# Fitting a helical minibinder to NAD synthetase

How does a small protein grip a surface where lysines and arginines lie among aromatic and aliphatic side chains? Charged groups need partners to replace the water they lose, while nonpolar groups need cover. This site on NAD synthetase from the Rhizobium/Agrobacterium group poses both problems to an 84-residue minibinder. All structures and binding effects described here are computed, not measured.

Target sequence: MSWIYPADIEPTDYAGFVYRITNLVTGQMYIGRKYLWSKSKGKKAVQSKWQGYWGSSKELAADIKELGQDKFRREILAFYPTRAATNYAEVAYQMKLDVLTAKLEDGSFAYYNRNILARYFHKTAIDYAAGLVVRDVTGV

Starting binder: NEDEEKLKELIEYIDNEFGNVESPKAKEAYAAFLEKFMAIAKAGEEAGDLASALNSLYDLTQAHRDRLEDIEFEEAAEEAKKQQ

Predicted starting complex, target first:
């Protein structure tokens, strides 16, 4: 299944993108990023194999192997002009979507994501979710 | 304690995400990464300052994610040259 993005955009004009992969059978999702170009250290930049990229999650990979690629949707959410912006955006999407604690309607985890920045894991996210909110400003 | 739990989570992450690379270049990079990782973790435990060590370990881990992706680019470029 090809990446879904607007036909009038040339991805290779950008440094990277943030994406969502969706298991169409379960509804479980994955939020990640992919660089489009190698670093140019005095050499010609090399385009990544982004067209065939299916994310870095082992659990997602196992489900793709079991169910087949045609049961999954790959969406590009945004393109960025730099690696730094791409990394920032990955974190921003993952935080805004609560990828470590969000639940589907059946109570299972909504995302395959197991960490943010290799720094925040389920234990921390669960403790965060149990926080006592005394003034909610997230809507502004 | 909390910092020890965070270290265990990070060790599990690097084992799962970095430990099963196939290319010789990626394996060599992982071995060098692990040596540095374990040295920082050990120094932090011996100094009683695992929190400071964890901050360094998180940065090292994020840099290794990028290093592995760059290795993929380097290997793709080398493979393309062999087909010329």
């Amino acid at each position: 299944m090809s990446w879904i993005y607007p036909a009038d955009i040339e991805p290779t004009d950008y440094a990277g993108f943030v994406y969502r992969i969706t298991n169409l059978v379960t509804g479980q999702m994955y939020i990640g990023r992919k660089y489009l170009w190698s670093k140019s250290k005095g050499k010609k930049a090399v385009q990544s194999k982004w067209q065939g990229y299916w994310g870095s999650s082992k659990e997602l990979a196992a489900d793709i192997k079991e169910l087949g690629q045609d049961k999954f949707r790959r969406e590009i959410l945004a393109f960025y002009p730099t690696r730094a912006a791409t990394n920032y955006a990955e974190v921003a999407y993952q935080m805004k979507l609560d990828v470590l604690t969000a639940k589907l309607e059946d109570g299972s985890f909504a995302y395959y994501n197991r960490n943010i920045l290799a720094r925040y894991f389920h234990k921390t996210a669960i403790d965060y979710a149990a926080g006592l909110v005394v003034r909610d400003v997230t809507g502004v | 304690n909390e910092d020890e739990e965070k270290l265990k989570e990070l060790i599990e992450y690097i084992d799962n995400e970095f430990g099963n690379v196939e290319s010789p270049k990626a394996k060599e990079a992982y071995a060098a990464f692990l040596e540095k990782f374990m040295a920082i973790a050990k120094a932090g435990e011996e100094a009683g300052d695992l929190a400071s060590a964890l901050n360094s370990l998180y940065d090292l881990t994020q840099a290794h994610r990028d290093r592995l992706e760059d290795i993929e680019f380097e290997e793709a470029a080398e493979e393309a040259k062999k087909q010329q």

Each round changes the incumbent, the best binder so far, and is judged against it.

## Contacts on helices 1 and 3

Round 1. Any binding penalty from Y13Q?

Prediction: Yes, a penalty. In binder helix 1, Tyr13 rests against target Asn115, Ala118 and Phe121. Glutamine adds a hydrogen bond to Asn115 but leaves Ala118, and binder Asn16 and Gln62 lose hydrogen bonds. The ring probably fills this patch better.

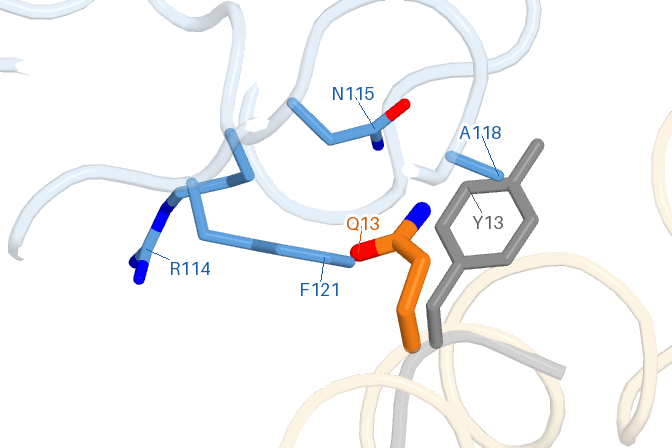
Y13Q beside target Asn115, Ala118 and Phe121, with the old side chain gray, the new one orange and the target's residues blue. These views use one predicted model apiece and draw its polar contacts as dashes; the discussion ignores those that don't recur across predictions.

Round 2. What is the expected outcome of N16D with R65K?

Prediction: Likely much weaker binding. Binder Asn16 hydrogen-bonds to target Lys58, and Arg65, in binder helix 3, pairs with target Glu90. The variant has no reliable placement, and neither change can be blamed alone.

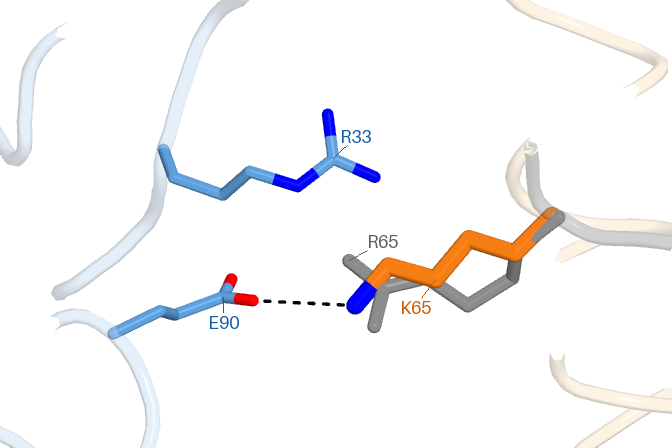
R65K with target Arg33 and Glu90.

Round 3. Any binding benefit from Y58E, D59V and F73N?

Prediction: None; they are a major liability. On binder helix 3, Tyr58 lies against target Arg119, Phe73 covers a patch including target Tyr35 and Trp37, and Asp59 has no lasting contact. Removing two rings may cost packing, but the new complex is too uncertain to tell.

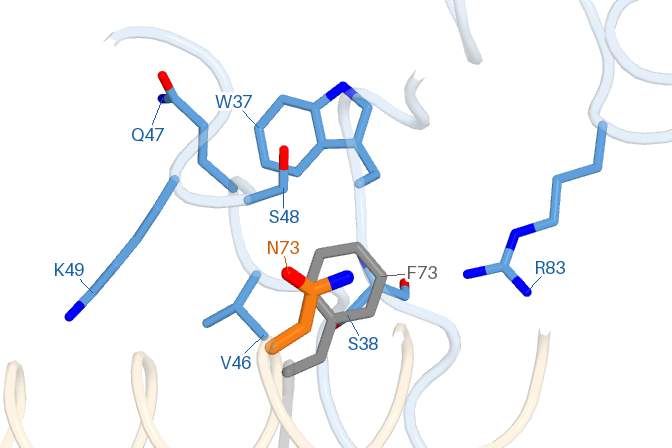
F73N near target Trp37, Ser38 and Ser48.

Round 4. Will N55D let the binder engage the target more strongly?

Prediction: No, about as strongly. This helix 3 residue trades its hydrogen bond with target Arg119 for a salt bridge. Binder Asn16 and Asp66 lose hydrogen bonds, perhaps offsetting the gain. The change is not kept.

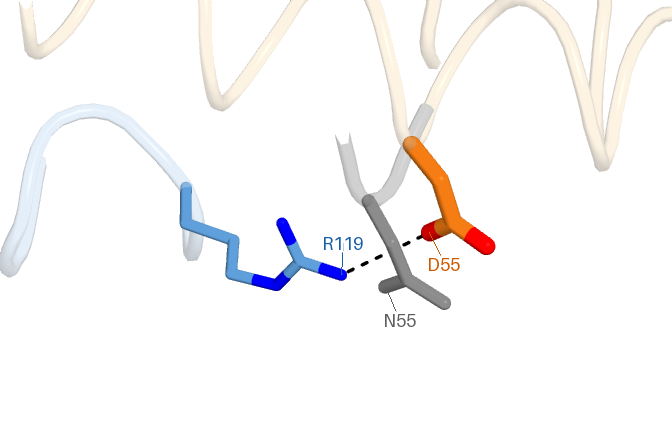
N55D with target Arg119.

Round 5. True or false: E9D with L10F strengthens modelled binding.

Prediction: False; it gets far weaker. In binder helix 1, Glu9 leans on target Phe121, which Leu10 only grazes. A shorter acid beside a bulkier ring may fit poorly, though no dependable bound structure emerges.

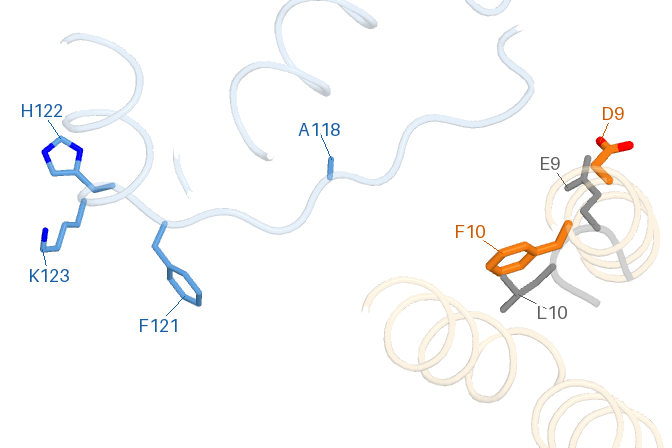
E9D and L10F near target Ala118 and Phe121.

Round 6. True or false: R65Q, E69P and E72Q would boost predicted affinity.

Prediction: False; it falls sharply. Binder Arg65 forms a salt bridge with target Glu90, binder Glu69 with target Arg33 and Lys34, and binder Glu72 with that same lysine. All three binder charges vanish, and proline may distort helix 3. The variant cannot be placed with confidence.

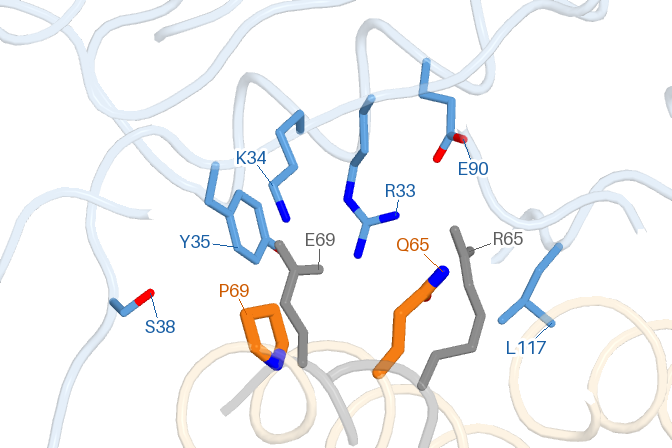
E69P and R65Q near target Arg33, Lys34, Tyr35 and Glu90.

## The outer ends of the interface

Round 7. Any binding penalty from A77Q?

Prediction: None; it's a bonus, and this becomes the incumbent. Late in binder helix 3, either side chain only brushes target Val46. Binder Asp70 gains a hydrogen bond to the backbone of target Lys39 while some packing elsewhere is lost, so the benefit may be indirect.

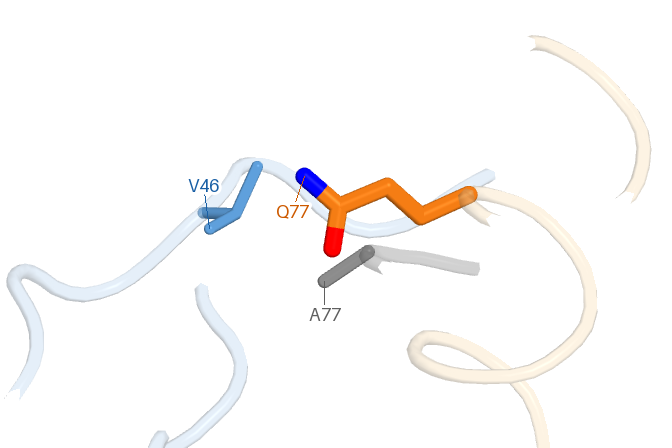
A77Q with target Val46.

Round 8. How are E5R, R65K and Q77H expected to fare together?

Prediction: Binding is likely impaired. Binder Arg5 and His77 settle against target Lys123 and Val46, respectively. However, binder Lys65 fails to keep the salt bridge to target Glu90, and binder Asp66 leaves target Tyr35. Arginine's reach may matter, although it is not tested alone.

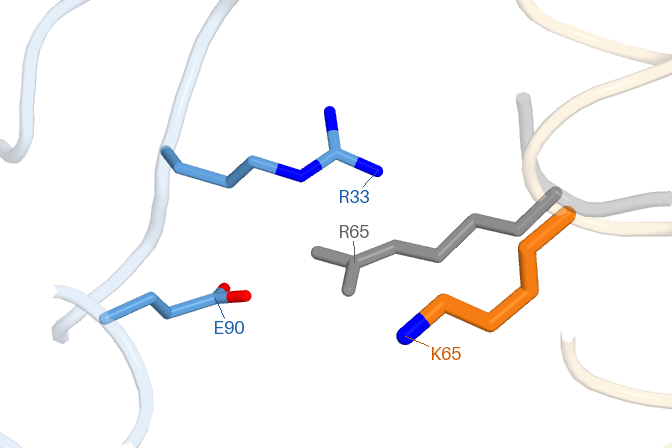
R65K beside target Arg33 and Glu90.

Round 9. Any binding benefit from E9L with F18Y?

Prediction: Yes, a benefit, and both helix 1 changes carry forward. Binder Leu9 contacts target Phe121, as glutamate did, while binder position 18 has no steady contact either way. Leucine plausibly suits the nonpolar ring better, but the credit belongs to the pair.

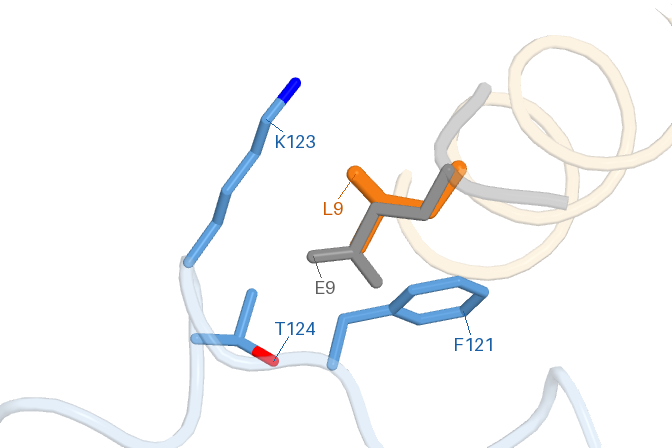
E9L near target Phe121, Lys123 and Thr124.

## Polar contacts along the helices

Round 10. Will N16D with Q62M make the binder hold on more strongly?

Prediction: No, far less strongly. Binder Asn16 hydrogen-bonds to target Lys58, and binder Gln62 to the backbone of target Leu117, a role methionine is ill suited to. No trustworthy arrangement emerges to separate the two effects.

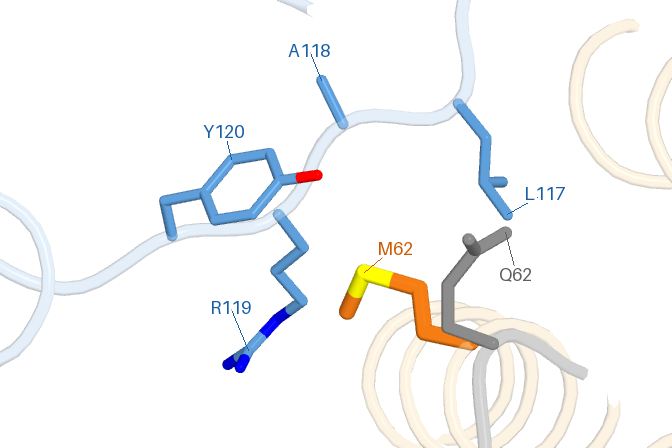
Q62M near target Leu117, Ala118 and Arg119.

Round 11. True or false: L10N with E72D strengthens computed binding.

Prediction: False; it gets weaker. Binder Asn10 meets target Phe121, and binder Asp72 gains a salt bridge to target Lys34 and a hydrogen bond to the backbone of target Lys49. Yet the binder shifts, its Leu9 leaving target Phe121 and its Tyr13 leaving target Asn115 and Ala118. The new contacts apparently fail to repay those losses.

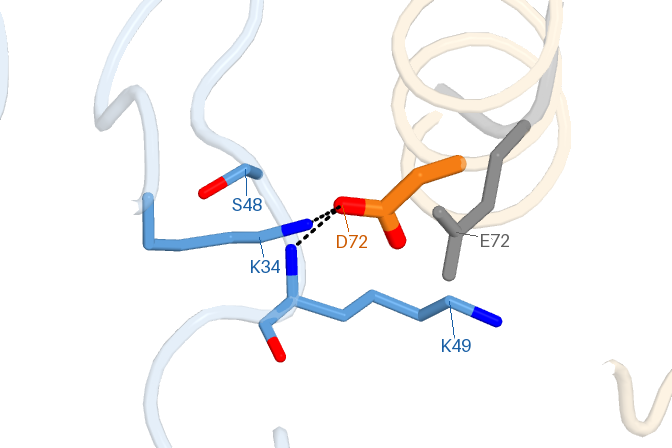
E72D with target Lys34, Ser48 and Lys49.

Round 12. True or false: Q62R would raise expected affinity.

Prediction: False; it goes down. Arginine preserves glutamine's packing and hydrogen bond with target Leu117, while binder Gln77 slips from target Val46. The local contacts do not explain the drop, though added positive charge may be unwelcome at this basic site.

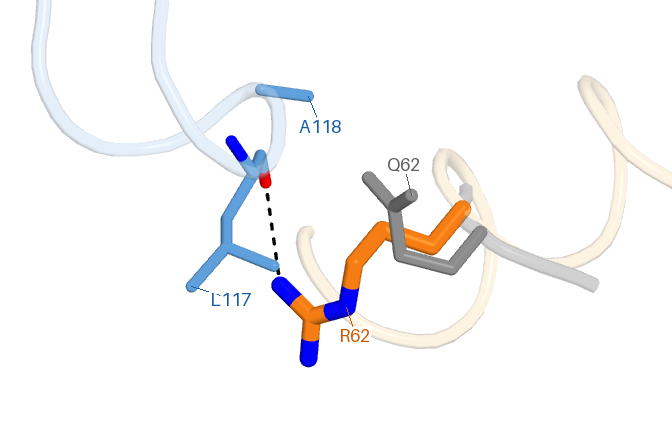
Q62R with target Leu117 and Ala118.

## Helix 3 and the surrounding scaffold

Round 13. Any binding penalty from E22K?

Prediction: Yes, a large one. This binder loop position has no steady target contact before or after. Binder Asp70 loses its packing and hydrogen bond with target Lys39, but the link to the change is unclear.

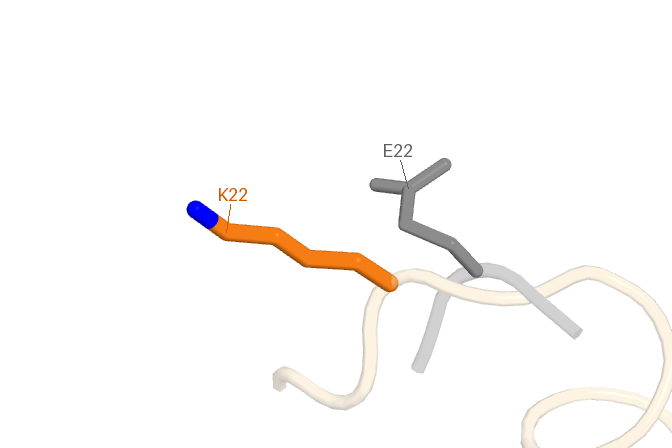
E22K, with no target residue close enough to draw.

Round 14. What outcome is expected from E22K, F73A and K81E?

Prediction: Likely improved binding, and all three join the incumbent. Binder Phe73 sits against target Trp37, Ser38 and Ser48, whereas alanine hardly reaches the surface. Binder Asp70 gains contact with target Ser38, and binder Lys25 nears the like-charged target Lys43. Binder positions 22 and 81 still lack steady contacts. Since E22K alone is harmful, F73A, K81E or both presumably compensate.

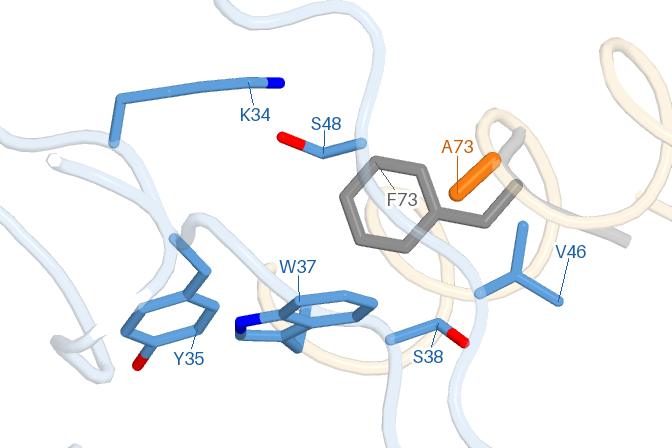
F73A near target Trp37, Ser38, Val46 and Ser48.

Round 15. Any binding benefit from M38D?

Prediction: No benefit, no harm. Neither side chain at this helix 2 position steadily engages the target, and the incumbent stays.

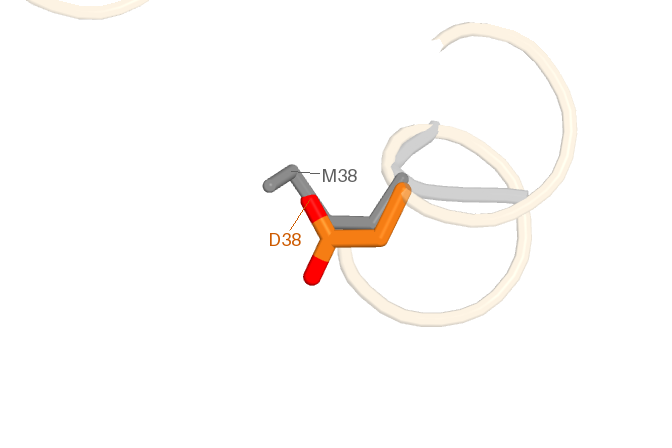
M38D, with no target residue near enough to show.

Round 16. Will Y58P with A76M tighten the modelled grip?

Prediction: No, it loosens greatly. Binder Pro58 keeps contact with target Arg119 and adds Leu117, while binder Met76 keeps target Lys49 and adds Val46. But the binder moves, and its Leu9 and Tyr13 lose the same contacts as in round 11. Proline disturbing helix 3 is a plausible cause.

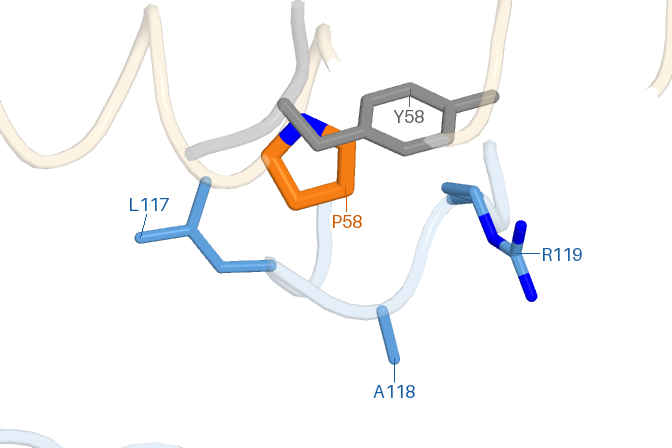
Y58P near target Leu117, Ala118 and Arg119.

Round 17. True or false: E75D strengthens predicted binding.

Prediction: False; it is essentially unchanged. This helix 3 acid shortens but keeps its charge, with no regular target partner in either form. The incumbent stands.

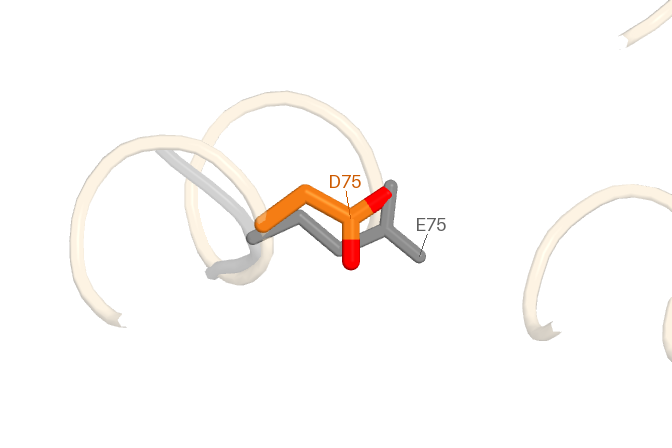
E75D, with no target residue within drawing range.

Round 18. True or false: R67E would boost computed affinity.

Prediction: False; it stays about level. Binder Arg67, on helix 3, only skims target Ser40, and glutamate finds no steady partner. Binder Lys25 no longer sits near target Lys43, to no evident advantage, and the change is not kept.

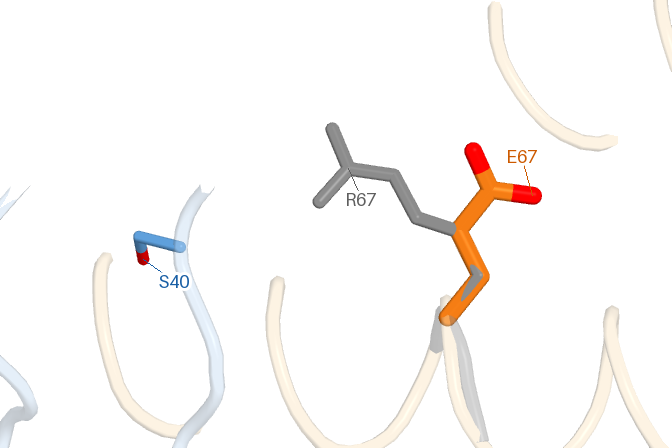
R67E with target Ser40.

## The whole interface

The best design carries E9L, F18Y, E22K, F73A, A77Q and K81E. It is predicted to bind far better than the starting binder, with a confidently modelled interface.

Final binder: NEDEEKLKLLIEYIDNEYGNVKSPKAKEAYAAFLEKFMAIAKAGEEAGDLASALNSLYDLTQAHRDRLEDIEAEEAQEEAEKQQ

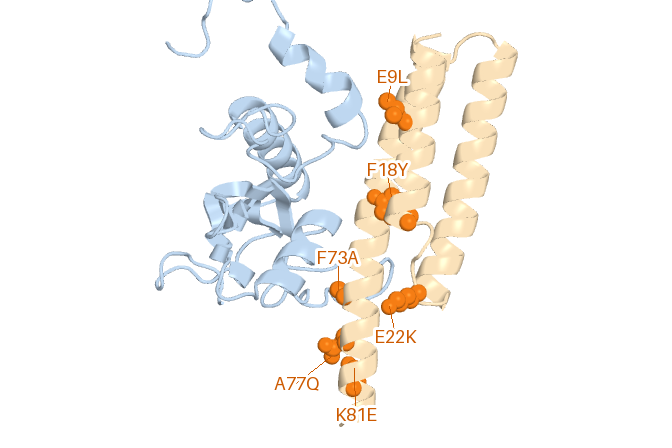
The final complex, with the target pale blue, the binder pale orange and side chains that differ from the start as orange spheres.

What does this target want from a binder?

On helix 1, the predictions favor aromatic Tyr13 and nonpolar Leu9 against the patch around target Phe121, although Leu9 is tested only alongside F18Y. Neutral binder Asn16 hydrogen-bonds to target Lys58, and both combinations containing aspartate there fare badly.

On helix 3, they favor matched charges: binder Asp66, Glu69 and Asp70 facing target Arg33, Lys34 and Arg83, and binder Arg65 reaching target Glu90. Binder Tyr58 supplies packing against target Arg119, and binder position 55 accepts asparagine or aspartate. Glutamine is preferred over arginine at binder position 62, while position 73 needs no ring in the final combination.

The predictions argue against combinations that put proline in helix 3, strip its central salt bridges or displace helix 1 from its patch, and against E22K alone. They favor preserving the helix 1 packing and helix 3 charge pairs over adding contacts at their expense.